Designing a minibinder for an Escherichia fimbrial protein

How can a small helical protein cover exposed aromatic rings while also accommodating the acidic side chains beside them? Rings tend to favor burial, whereas charges need water or a polar partner. This site on a fimbrial protein from Escherichia presents both.

Target sequence: MLSKKNAIIPTTGISEYAFWCIIELCSVRSDKVIKALYEYMVLKHSRNVSCNNNGVSNGYFGCCLAKVEHVIRIVEELLSHHNGAAKKEDLAVIEK

Starting binder, 64 residues: MDEKLIEEIEKIYIDAMEETAKRLSELAKENDKDNEEEFKELRRTLRILILAYLLFLAIVAEMN

Predicted starting complex, target first:
Amino acid sequence: MLSKKNAIIPTTGISEYAFWCIIELCSVRSDKVIKALYEYMVLKHSRNVSCNNNGVSNGYFGCCLAKVEHVIRIVEELLSHHNGAAKKEDLAVIEK
Amino acid sequence: MDEKLIEEIEKIYIDAMEETAKRLSELAKENDKDNEEEFKELRRTLRILILAYLLFLAIVAEMN
Repeated sequence: MLSKKNAIIPTTGISEYAFWCIIELCSVRSDKVIKALYEYMVLKHSRNVSCNNNGVSNGYFGCCLAKVEHVIRIVEELLSHHNGAAKKEDLAVIEK
Repeated sequence: MDEKLIEEIEKIYIDAMEETAKRLSELAKENDKDNEEEFKELRRTLRILILAYLLFLAIVAEMN
């Protein structure tokens, strides 16, 4: 299980480019919550400020943030696997 | 296909995605109701670019 301590893609301070690409991989549809997520994750505003500025409840924001963080972890897992393995060797000899 | 041509096409996709993301960031900071339709269109554009780029990479992988 990936942890935020070892994350390649940070959940706060993420680049603008990475944020928008991750958002399009998520099933988050509300423009209001997306802008709140942008303020929180990219601009590093507090969660309360981000929600208040965009008229988003804290509970709904938390649900959507969890979806985004989940996608980030999946992307990190794929990148880690791609970068760290010889093609044939890692599938055939992994002791699992 | 020539590897220089592949690199050129890849650059076109990446540049378009970066420009789209940059514009999305500008619209997100402006918080203008008149920009809602442009914001939605740019998100759709970025999604299409991501899918087209992935398809391009898959085609290149099959041709090698």

Every structure and binding outcome described here is computed rather than measured.

The binder lays two helices against the site. The first faces target E16, Y17, W20 and Y38, and the second faces target W20, C21, E24 and D31. Each candidate makes several swaps in the working design, meaning the best binder so far. Residues belong to the binder unless introduced as the target's.

1. Problem: What happens with I14L, E18F, N31Y and K40Y? I14 grazes target Y17, E18 rests against that ring, loop residue N31 brushes target K35, N53 and N54, and K40 meets target D31. Solution: Predicted binding is much weaker, and the starting design stays. No reliable binding arrangement emerges, so contacts cannot identify the culprit.

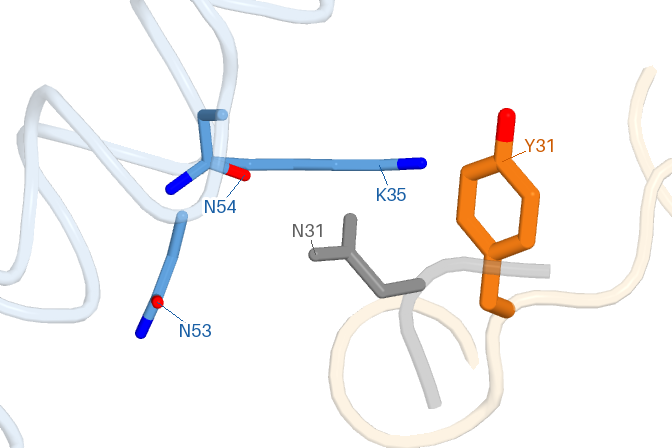
N31Y near target K35, N53 and N54, with the old side chain gray, the new one orange and target residues blue. Dashes in these pictures mark polar contacts in a single prediction; the text goes by what most predictions agree on, which may be fewer bonds.

2. Problem: How do E18R, A21V, L24F and F39Y fare? E18 and A21 touch target Y17, while A21, L24 and F39 surround target W20. Solution: The candidate greatly underperforms in silico and cannot be placed with confidence. Enlarging several neighbors of the tryptophan together may crowd it.

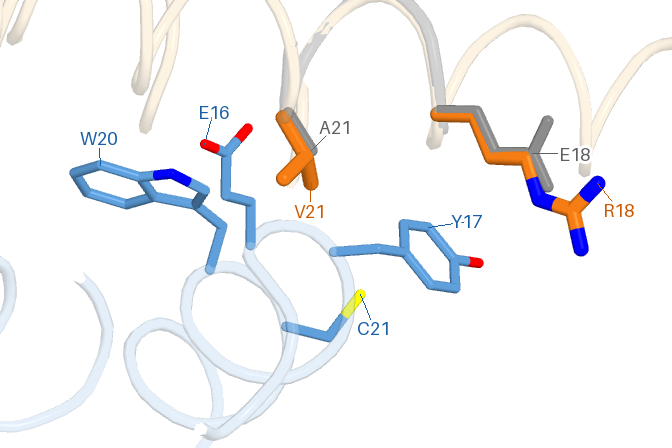
A21V and E18R laid onto the earlier pose, beside target E16, Y17, W20 and C21.

3. Problem: What do E18K and A28V do in the first helix? E18 contacts target Y17, and A28 contacts target W20 and Y38. Solution: Predicted affinity increases, and both swaps enter the working design. K18 stays against target Y17, while V28 keeps alanine's partners and adds target K35. Valine may fill the space better, although F39 loses target K35, R43 loses target I34, and neither swap is tested alone.

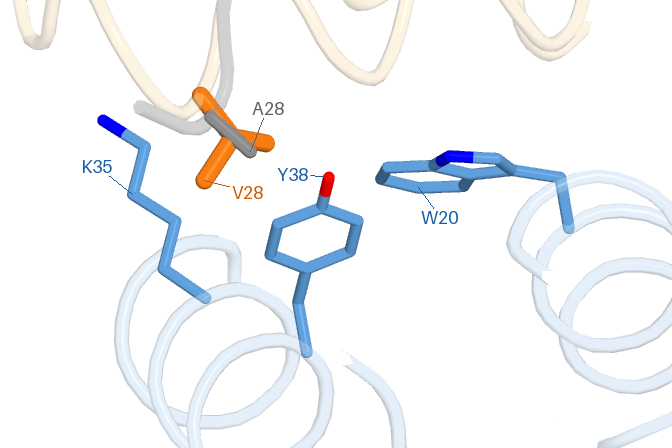
A28V with target W20, K35 and Y38.

4. Problem: What follows from A21S, F39A, K40R and R43Q? A21 and F39 flank target W20, K40 skims target D31, and R43 forms a salt bridge with target E24. Solution: The set is predicted to destabilize the complex severely and is dropped. No dependable pose remains, plausibly because an aromatic ring and a paired charge disappear together.

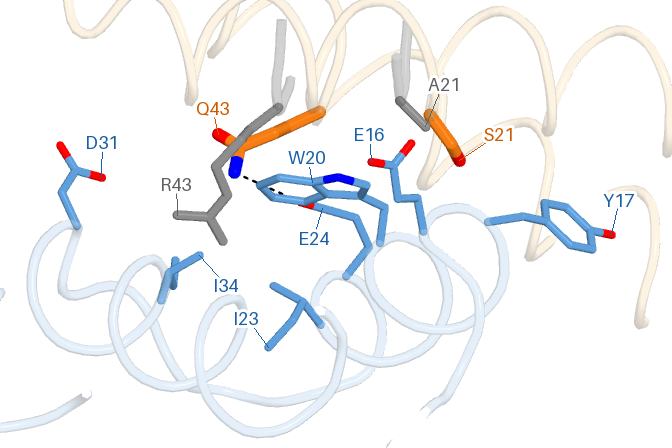
R43Q and A21S with target Y17, W20, E24 and D31.

5. Problem: How does the site respond to S25Y, K29F and I50L? S25 hydrogen-bonds to target E16 and W20, K29 leans on target Y38, and I50 touches target C21. Solution: This candidate is expected to be a far weaker binder. Its placement is uncertain, but tyrosine may be too large for serine's polar niche.

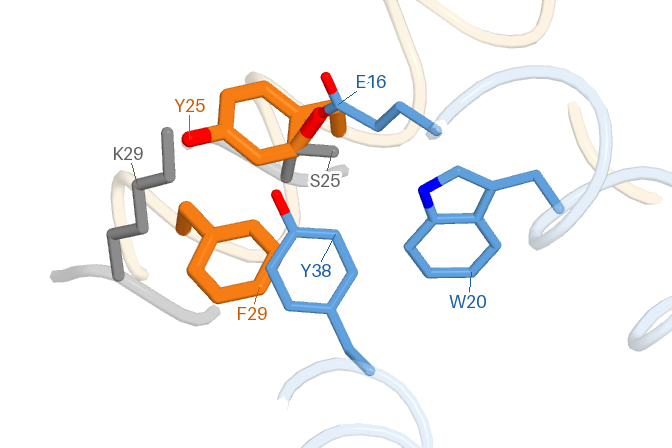
S25Y and K29F with target E16, W20 and Y38.

6. Problem: What about M17I, S25K, F39Y and R43K? M17 lies against target Y17, S25 bonds to target E16 and W20, F39 meets target W20 and D31, and R43 pairs with target E24. Solution: Predicted affinity decreases sharply, with no convincing pose. Lysine may reproduce neither serine's short hydrogen-bonding reach nor arginine's broad charged tip.

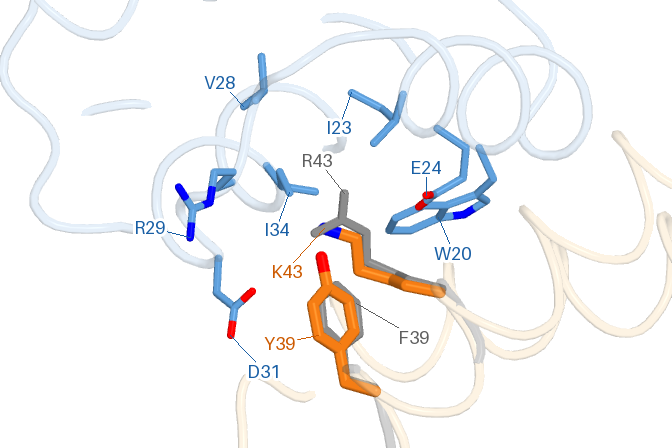
R43K and F39Y laid onto the earlier pose, near target W20, E24 and D31.

7. Problem: What comes of I14T, A21S, K22R and D34A? I14 and K22 lightly touch target Y17 and E16, respectively, A21 nestles against target Y17 and W20, and loop residue D34 has no lasting partner. Solution: The candidate outperforms the working design in silico and replaces it. S21 retains alanine's packing and backbone hydrogen bond to target W20. The other positions also keep their roles, so contacts do not explain the gain.

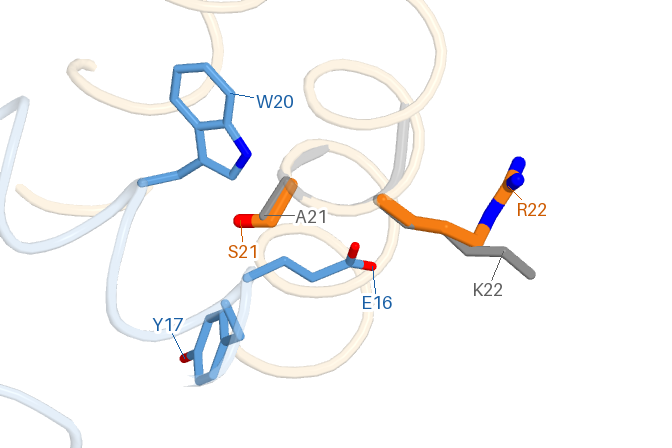
A21S and K22R near target E16, Y17 and W20, with the old binder laid onto the new pose.

8. Problem: How do D2S, L5T and I50L affect the complex? D2 and L5 make no persistent target contact, while I50, in the second helix, touches target C21 and E24. Solution: Predicted binding is stronger, and all three swaps carry forward. L50 now rests on target L25, perhaps a better hydrophobic fit, though S2 and T5 could contribute indirectly. Candidate 5 also contains I50L, which suggests its trouble lies at position 25 or 29.

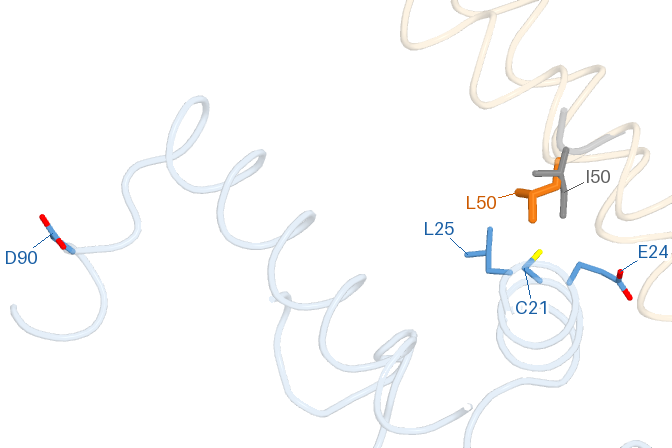
I50L with target C21, E24, L25 and D90.

9. Problem: What is the effect of S25A, E36T and R43L? S25 hydrogen-bonds to target E16, W20 and Y38, E36 sits near the similarly charged target D31, and R43 bridges target E24 and D31. Solution: The candidate underperforms badly in silico and finds no trustworthy pose. Losing the hydroxyl and the salt bridges probably outweighs any relief from charge repulsion.

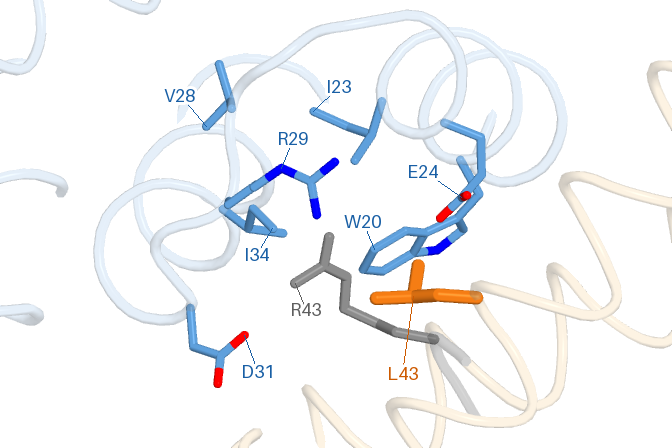
R43L with target W20, E24, D31 and I34.

10. Problem: Where do K29W, R43D and R47H lead? K29 contacts target Y38, both arginines pair with target E24, and R43 also pairs with target D31. Solution: Predicted binding is far weaker. W29 reaches target Y38 and E39, but D43 faces the like charge of target E24, which H47 scarcely touches. The binder shifts and loses some first-helix packing. Charge mismatch is a likely cause.

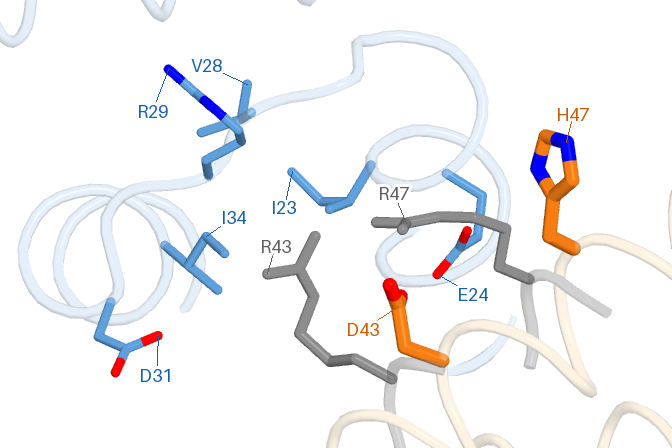
R43D and R47H with target E24, V28 and D31.

11. Problem: What results from K4E, T14I, K29R and N35A? K4 and N35 lack regular target partners, T14 grazes target Y17, and K29 lies on target Y38. Solution: Predicted affinity decreases greatly, so the working design stands. The pose moves, with R29 forming a salt bridge to target E16 and a hydrogen bond to target Y38. These attractive contacts leave the loss unexplained.

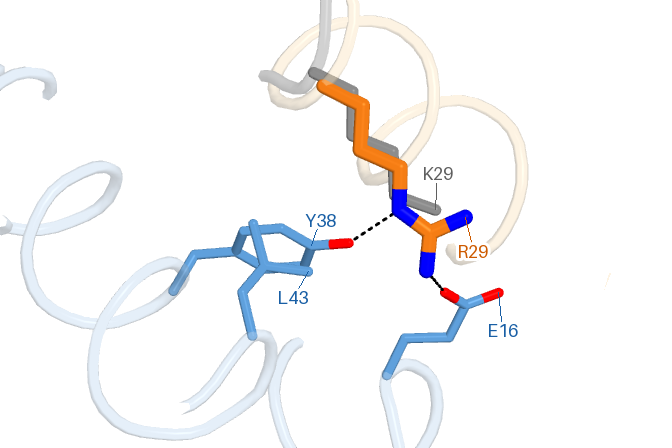
K29R with target E16, Y38 and L43.

12. Problem: How do T14M, L24W, S25M and R47H perform? T14 brushes target Y17, L24 abuts target W20, S25 bonds to target E16, W20 and Y38, and R47 pairs with target E24. Solution: They are predicted to destabilize the complex greatly, leaving its geometry unresolved. Added bulk and lost polar bonds could both contribute.

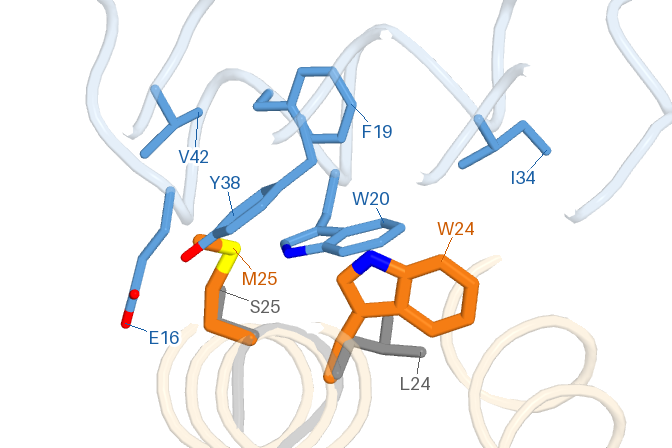
S25M and L24W laid onto the earlier pose, beside target E16, W20 and Y38.

13. Problem: What changes with K18M, R22N, L24F and S25V? K18 touches target Y17, R22 skims target E16, and L24 and S25 engage target W20 by packing and hydrogen bonding, respectively. Solution: A much weaker binder is expected, and no clear pose emerges. Valine lacks serine's hydroxyl, and phenylalanine may crowd the tryptophan.

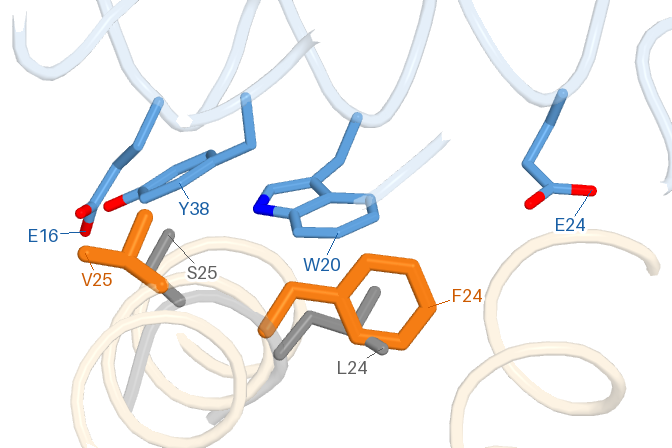
S25V and L24F laid onto the earlier pose, with target E16, W20, E24 and Y38.

14. Problem: What do M17V, V28L, K40R and L50F bring? M17 meets target Y17, V28 sits among target W20, K35 and Y38, K40 grazes target D31, and L50 contacts target L25. Solution: Predicted binding is much weaker, without a credible placement. The hydrophobic positions all stay hydrophobic, which suggests that their shape also matters.

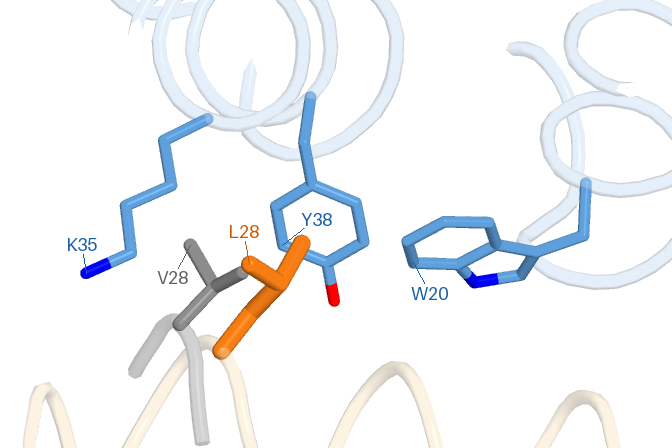
V28L with target W20, K35 and Y38.

15. Problem: How does a candidate with L24F, F39M, R43L and L46F compare? L24, F39 and L46 enclose target W20, while R43 bridges target E24 and D31. Solution: It underperforms in silico by a wide margin and has no reliable pose. Reshaping the tryptophan's surroundings while removing a positive charge probably disturbs both packing and electrostatics.

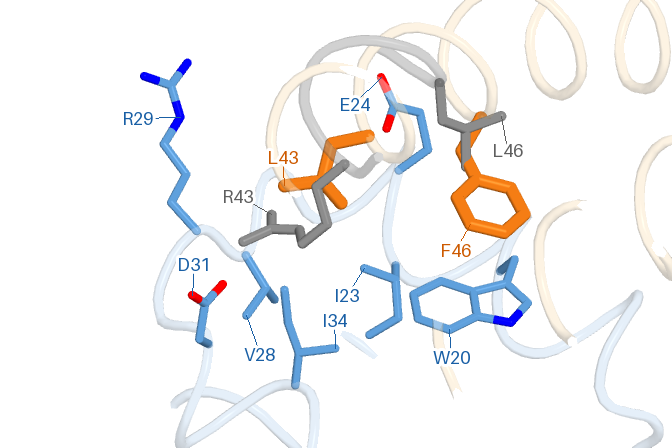
R43L and L46F with target W20, I23, E24 and D31.

16. Problem: What happens with K29R, N31G, K40R and E41A? K29 rests on target Y38, K40 brushes target D31, and N31 and E41 have no consistent target partner. Solution: The swaps are predicted to stabilize the complex and are kept. R29 hydrogen-bonds to target Y38, and R40 forms a salt bridge with target D31. These bonds may help, but each arginine also appears in rejected candidates, so the accompanying swaps seem to matter.

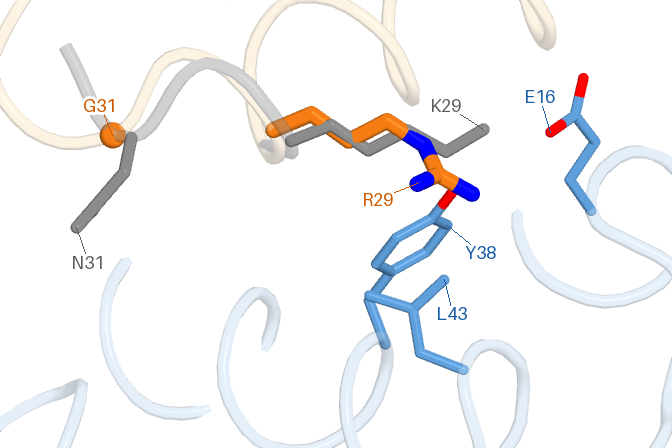
K29R and N31G with target E16, Y38 and L43.

Candidate 16 is the best overall and inherits the swaps of candidates 3, 7 and 8. Its predicted binding is far stronger than the starting design's, and its interface is modelled with confidence.

Final sequence: MSEKTIEEIEKIYTDAMKETSRRLSELVREGDKANEEEFRALRRTLRILLLAYLLFLAIVAEMN

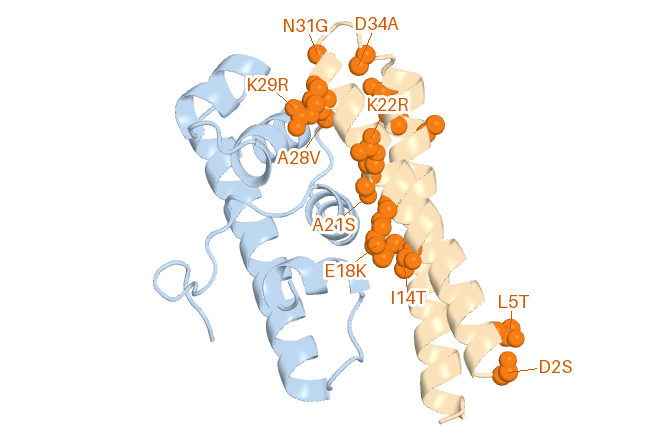
The final complex, with the target pale blue, the binder pale orange and side chains that differ from the start as orange spheres.

What does this target want? The predictions favor closely fitted packing around its aromatic rings: M17, K18 and a small residue at 21 against target Y17, with L24, V28, F39 and L46 around target W20. They favor a small hydroxyl side chain at 25, where serine bonds to target E16, W20 and Y38. Along the second helix, they favor arginines at 43 and 47 opposite the acidic patch of target E24 and D31, joined by R40 in the best design. At the edges, R29 bonds to target Y38, L50 covers target C21 and L25, L54 touches target K87, and E10 pairs with target K88.

The predictions argue against aromatic bulk at 24 and against replacing S25, F39, R43 or R47, including placing an acid opposite target E24. Every candidate that does so fares far worse in silico, although the swaps always come in groups, so each position's share remains an inference.